Engineer: The target is a cupin from Actinomycetes: MTAAPIDLFSSFIHLDRSGQVSAGQPVFDSERDGWQVMTFHVETDADVHGDHWEIHTEADELVSCLTGGIRLHFRPEQPGEQTEGEAEGEAGGRTEEQVEEQVEEEIKLAAGTAVIVPRGRWHRITLDGPSDIMSVTLPRGSRLKKRTEV

The starting nanobody, numbered sequentially along its chain, is: QVQLVETGGGLVQPGGSLRLSCTASGFTLNNFTMNWVRQAPGKGLEWLSLIFQYSDYTSYADSVKGRFTISRDNAKNTLYLQMNSLQPDDTAVYFCARAAREFGIGNVDDLSRWGQGTQVTVSS

Here is the predicted structure of the unmutated complex.
Amino acid sequence: MTAAPIDLFSSFIHLDRSGQVSAGQPVFDSERDGWQVMTFHVETDADVHGDHWEIHTEADELVSCLTGGIRLHFRPEQPGEQTEGEAEGEAGGRTEEQVEEQVEEEIKLAAGTAVIVPRGRWHRITLDGPSDIMSVTLPRGSRLKKRTEV
Amino acid sequence: QVQLVETGGGLVQPGGSLRLSCTASGFTLNNFTMNWVRQAPGKGLEWLSLIFQYSDYTSYADSVKGRFTISRDNAKNTLYLQMNSLQPDDTAVYFCARAAREFGIGNVDDLSRWGQGTQVTVSS
């Protein structure tokens, strides 16, 4: 039995709950149980769904910048959002509250740096130029939502 | 300026063959997972095939498996779709598109940059 090198840009690495580690095709699978280690070459904001918010609800995510530079933006925590979750507040909530005045929190990642994205935080990525990104993500329960222009 | 330009569409008889090309400028094709998608008249987008970044691994929709072949020529920065045994229901506008970083196979909403398309018509 011989270990062989894995090309990180042509494969995603799967980390299952039993501790098995394997390489597979570079496909994000939001129904899969277990983490994926995913390496991406990206060149424009569209390559990172820059016009969408992302959320990972079941686990924290690690986002690393290997080369280039990226920015992580967090949607400001909305007061009604937390209250609605506690109050089972589907009926009382307002899904499109105005937050035009609030500024997105922004974290710049230079090459060789990373950020831990807390579960339940809406976030998005933009690029300062062509970059290589590595993330460690639990895909199950992840969602995208188009960013409302304000 | 990132651009994808499809060529090679046209009119072909049932049972015929056609080769589509998609030339990229402003980026290196091999750095991205590249896809072919079509839209038949009055229908939604149908994903057809991909070729993975940095790799020769491919995937196909069941509707075209065995008849269509995706390939890439890195020296020409060009993606191809060889289409054989064409049928009238293969009539569509064919697009090439590159995937965003987090994409599912066959999920056209995950494709980040698109060409303008080339028309393929299969008719007697």

Analyst: All structures and mutation effects here come from computation, with nothing measured by experiment.

Engineer: What does R113N do in the binder's CDR3, where the arginine only grazes target T44?

Analyst: Predicted affinity is essentially unchanged, so R113 stays. The asparagine has no lasting target contact, suggesting that this position contributes little.

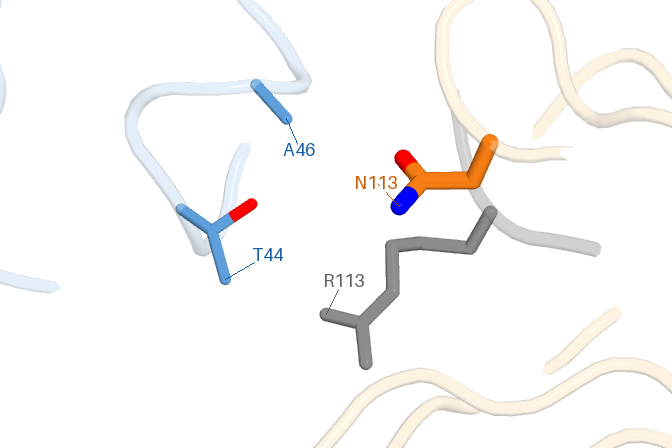
R113N near target T44 and A46, with the old side chain gray, the new one orange and target residues blue. Throughout, dashed lines are the polar contacts of just the one model drawn; only those that persist from model to model count as bonds in the text.

Engineer: And F32T in CDR1? The phenylalanine rests against target H41, E43 and D47.

Analyst: That design is a far poorer predicted binder, with no reliable placement on the target. Threonine is probably too small to cover the same surface.

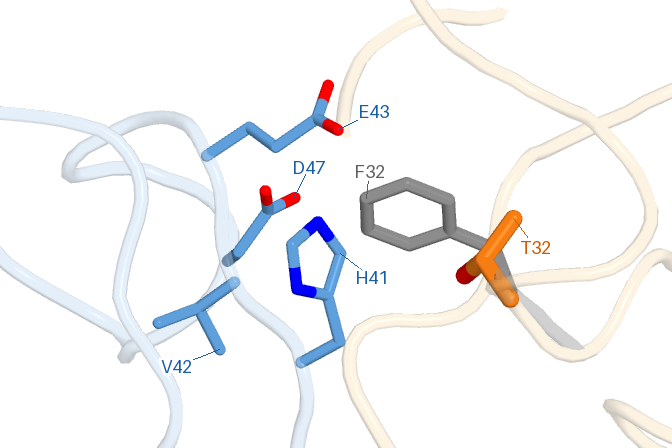
F32T overlaid on the earlier pose, with target H41, V42, E43 and D47.

Engineer: CDR3's S112 touches target A46 and hydrogen-bonds to D47. How does S112D fare?

Analyst: It scores far below the start. Its binding mode is uncertain, but a carboxylate beside target D47 would likely be repelled.

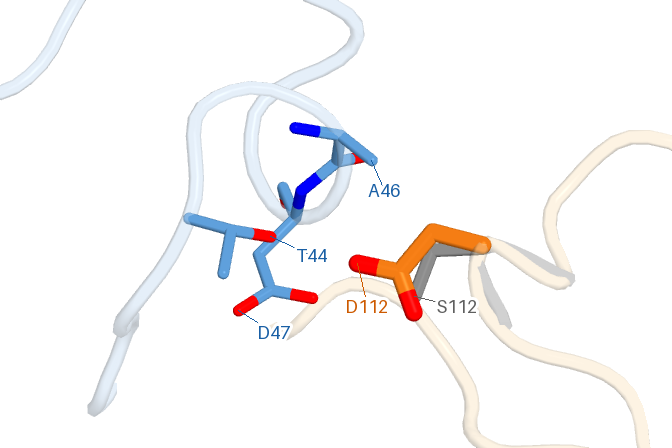
S112D overlaid on the earlier pose, with target T44, A46 and D47.

Engineer: What about A100Q, where the CDR3 alanine lies against target D47 and H49?

Analyst: Predicted affinity is lower, and no dependable pose emerges. Glutamine may need more room than the methyl group it replaces.

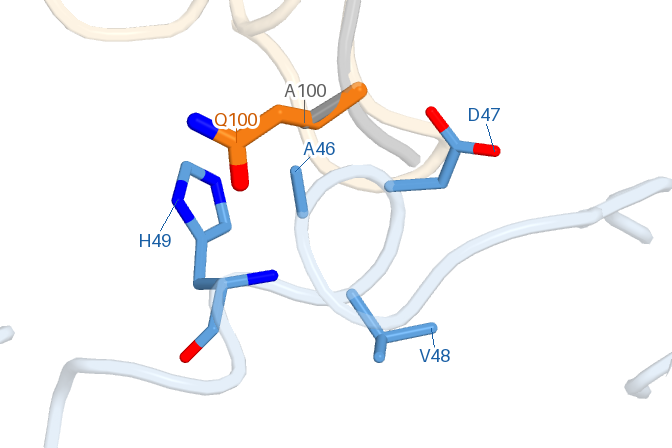
A100Q overlaid on the earlier pose, with target A46 through H49.

Engineer: In CDR2, F52 covers target Q25, P26 and V27. What happens with F52S?

Analyst: It is predicted to bind worse than the start. The new contacts are unclear, though serine presumably gives up the ring's nonpolar packing on this loop.

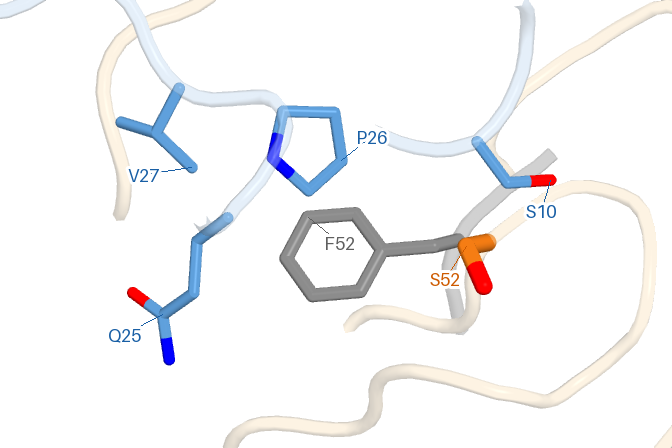
F52S with target S10, Q25, P26 and V27.

Engineer: How does A100H do, at the binder alanine next to target D47 and H49?

Analyst: It scores below the start and cannot be placed reliably. Together with glutamine, this suggests a space suited to a small side chain.

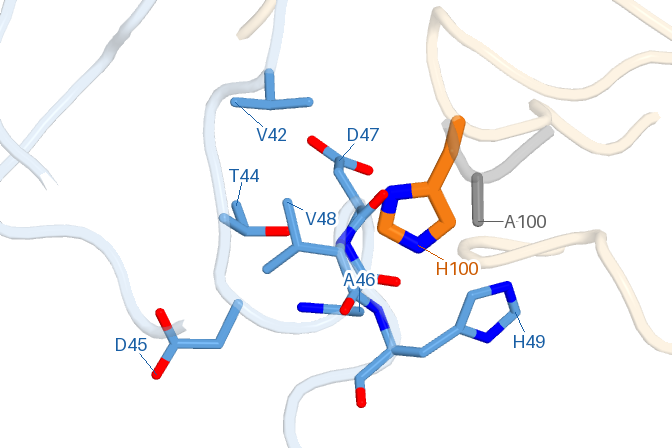
A100H overlaid on the earlier pose, with target residues including D47 and H49.

Engineer: Suppose F32T, S55F and D110Q come together. Binder F32 meets target H41, E43 and D47, CDR2's S55 brushes target S10, and CDR3's D110 touches target H49.

Analyst: Predicted affinity is much lower, with no convincing pose. F32T alone causes a large drop, so the other mutations cannot be judged. The start remains the best design so far.

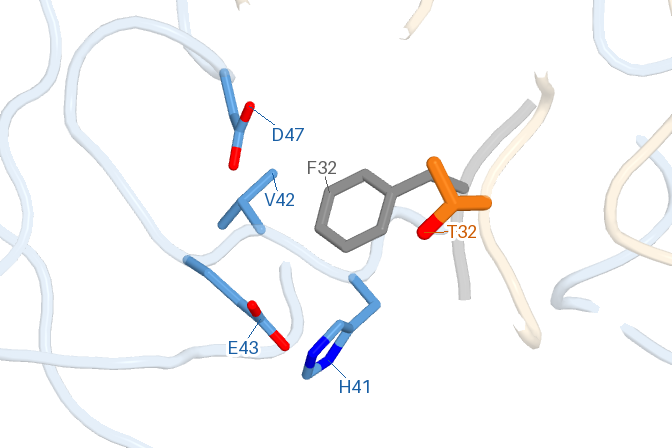
F32T overlaid on the earlier pose, with target H41, V42, E43 and D47.

Engineer: What of N107D? That CDR3 asparagine has no consistent contact with the target.

Analyst: This is a far better predicted binder and becomes the best design so far. The aspartate has no consistent contact either. Elsewhere, binder Q53 gains a hydrogen bond to the target's T39 backbone, and binder E102 and S112 gain packing against target M38 and D47 respectively, while binder F52 loses target Q25. An indirect effect on loop shape is possible, but the contacts offer no direct explanation.

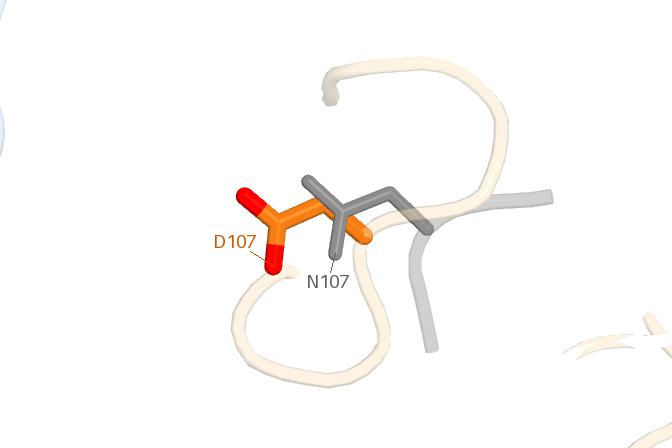
N107D, with no target residue close enough to be drawn.

Engineer: With N107D carried forward, what does Q53N do? This CDR2 glutamine hydrogen-bonds to the target backbone at F9 and T39 and leans on F40.

Analyst: The design scores far below the best design so far. Its pose is unsettled, but asparagine, one methylene shorter, probably cannot reach both backbone partners.

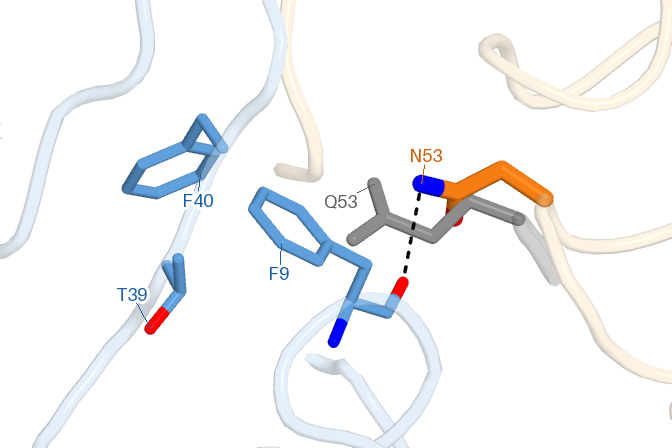
Q53N with target F9, T39 and F40.

Engineer: And S55T, where the binder's serine lightly touches target S10 and P26?

Analyst: Predicted affinity is much lower. Threonine sits against target S10, and its extra methyl might disturb the CDR2 turn, but the contacts don't explain so large a loss.

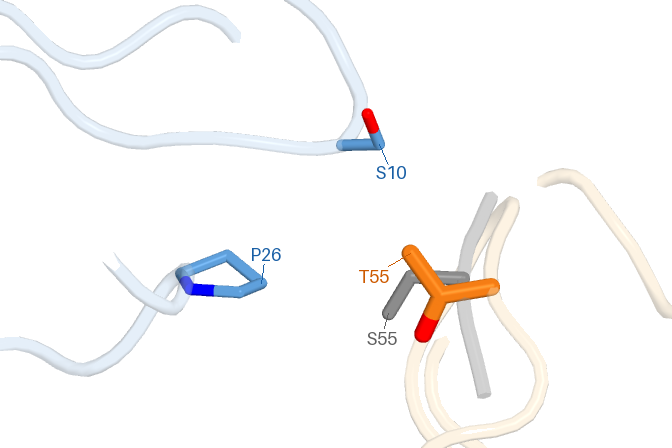
S55T with target S10 and P26.

Engineer: How does S112D behave alongside N107D? The serine now lies against target A46 and D47, still hydrogen-bonding to the latter.

Analyst: It is again a far poorer predicted binder, without a trustworthy pose. Seeing this in both backgrounds supports repulsion from target D47.

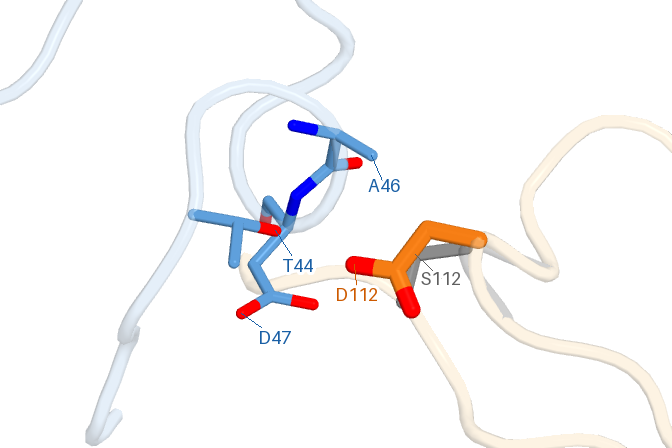
S112D overlaid on the earlier pose, with target T44, A46 and D47.

Engineer: Consider F32K, F52M and Q53Y together. On the target, the first position touches H41 and E43, the second P26, and the third F9, T39 and F40.

Analyst: The combination is predicted to bind much worse, and its contacts are uncertain. Losing two phenyl rings and a hydrogen-bonding amide could all matter, so no single mutation takes the blame.

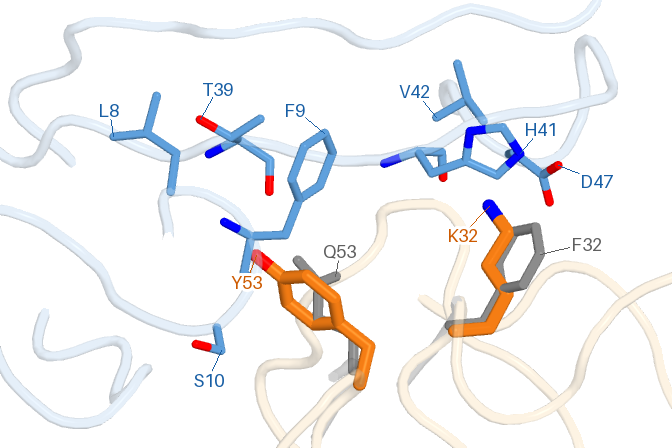
Q53Y and F32K overlaid on the earlier pose, with target residues including F9, T39 and H41.

Engineer: CDR2's Y57 lies along target Q25, P26 and V27. What comes of Y57L?

Analyst: It scores far below the best design so far. Leucine only skims target Q25, and although binder F52 regains that residue, binder Q53 loses its bond to target T39. The broad ring may both cover the target loop and steady CDR2.

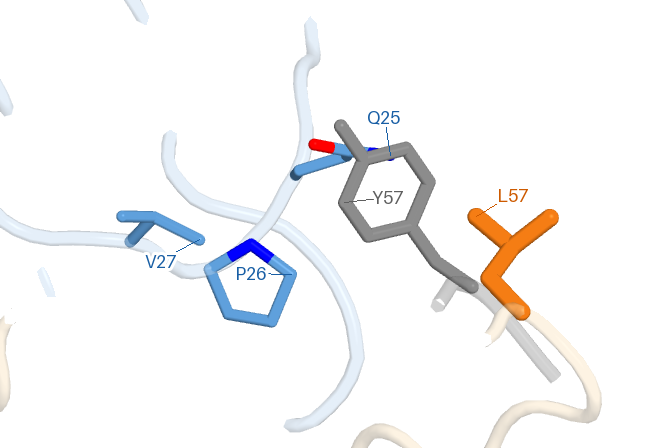
Y57L with target Q25, P26 and V27.

Engineer: What about F32Y, at the binder ring facing target H41 and E43?

Analyst: Predicted affinity is far lower, with no clear placement. Tyrosine adds only a hydroxyl, so the site may lack room or a partner for it. Being aromatic is apparently not enough.

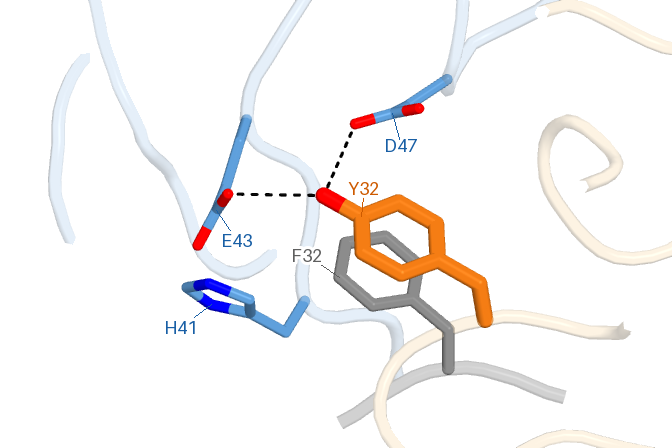
F32Y with target H41, E43 and D47.

Engineer: CDR2's Y54 rests on target F9 and S10. How does Y54S fare?

Analyst: It is predicted to bind better and joins N107D in the best design so far. Serine keeps both contacts and adds a backbone hydrogen bond with target S10. Binder F103 picks up target E54 and L144, while binder E102 loses target M38. A less bulky residue may let CDR2 settle into that hydrogen bond.

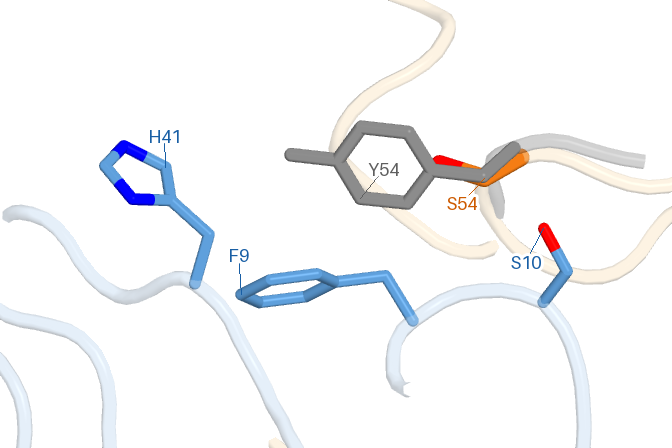
Y54S with target F9, S10 and H41.

Engineer: What if S54R, E102G and S112H are added together? Binder S54 has those F9 and S10 contacts, CDR3's E102 touches target F40, and binder S112 meets target A46 and D47.

Analyst: Predicted affinity is higher, and all three are carried forward. R54 keeps the packing on target F9 and the backbone bond with S10, and adds a salt bridge to target D7, so this position need not be small. G102 just brushes target F12 and F40. H112 preserves serine's contacts, including the hydrogen bond to target D47. The new charge pair may help, as may removing a glutamate that lies near target E54 and E61 in the starting design, but neither effect is isolated.

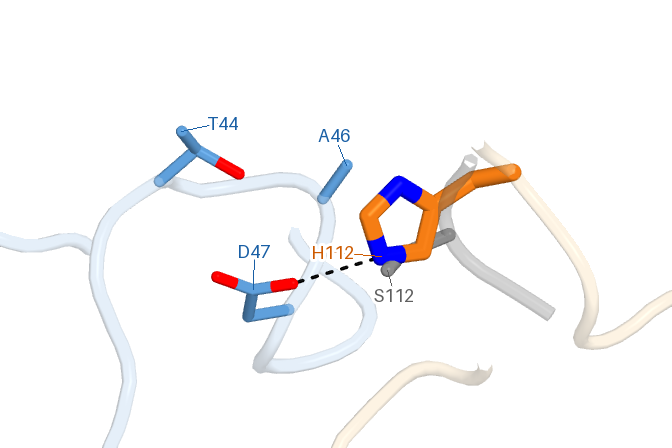
S112H with target T44, A46 and D47.

Engineer: And F52L, Y57R and R98S together? Binder F52 now touches target S10, F12 and P26, binder Y57 covers target Q25 and P26, and CDR3's R98 forms a salt bridge with target D47.

Analyst: That design scores far below the best design so far and has no reliable pose. Losing aromatic packing and a salt bridge at once is a plausible cause, though their shares are unknown.

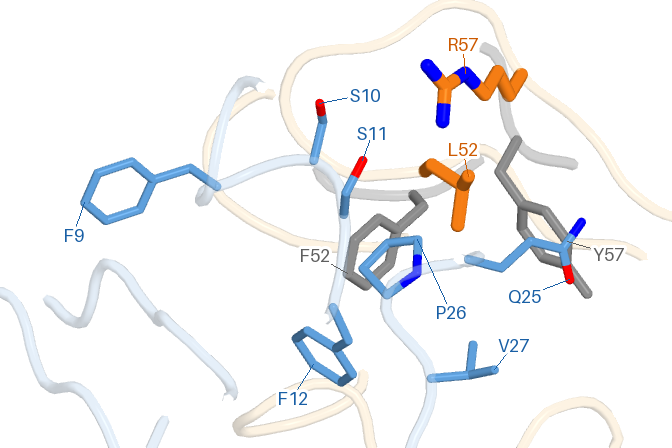
F52L and Y57R with target F9 through F12 and Q25 through V27.

Engineer: Which design is best overall?

Analyst: The one carrying Y54R, E102G, N107D and S112H relative to the start, with far higher predicted affinity and a confidently modelled interface: QVQLVETGGGLVQPGGSLRLSCTASGFTLNNFTMNWVRQAPGKGLEWLSLIFQRSDYTSYADSVKGRFTISRDNAKNTLYLQMNSLQPDDTAVYFCARAARGFGIGDVDDLHRWGQGTQVTVSS

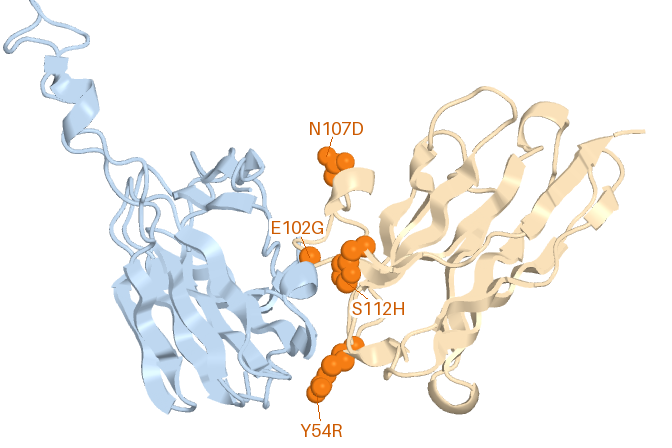
The whole final complex, with the target pale blue, the binder pale orange and side chains that differ from the start as orange spheres.

Engineer: What does this target want from a binder?

Analyst: The predictions favor phenylalanine at binder position 32 against target H41 and E43, aromatic rings at 52 and 57 around target P26, and glutamine at 53 to reach the target backbone. Serine at 54 scores above tyrosine, and arginine there can pair with target D7, though it appears only together with G102 and H112.

In CDR3, they favor surrounding target D47 with arginine at 98, a small residue at 100 and a non-acidic hydrogen-bonding residue at 112. Binder R101, never varied, forms a salt bridge with target E54, and aspartate at binder position 107 is strongly favored despite lacking a stable contact.

They argue against aspartate at binder position 112, bulk at 100, threonine at 55, a shorter amide at 53, removing the rings at 52 or 57, and even an added hydroxyl at 32.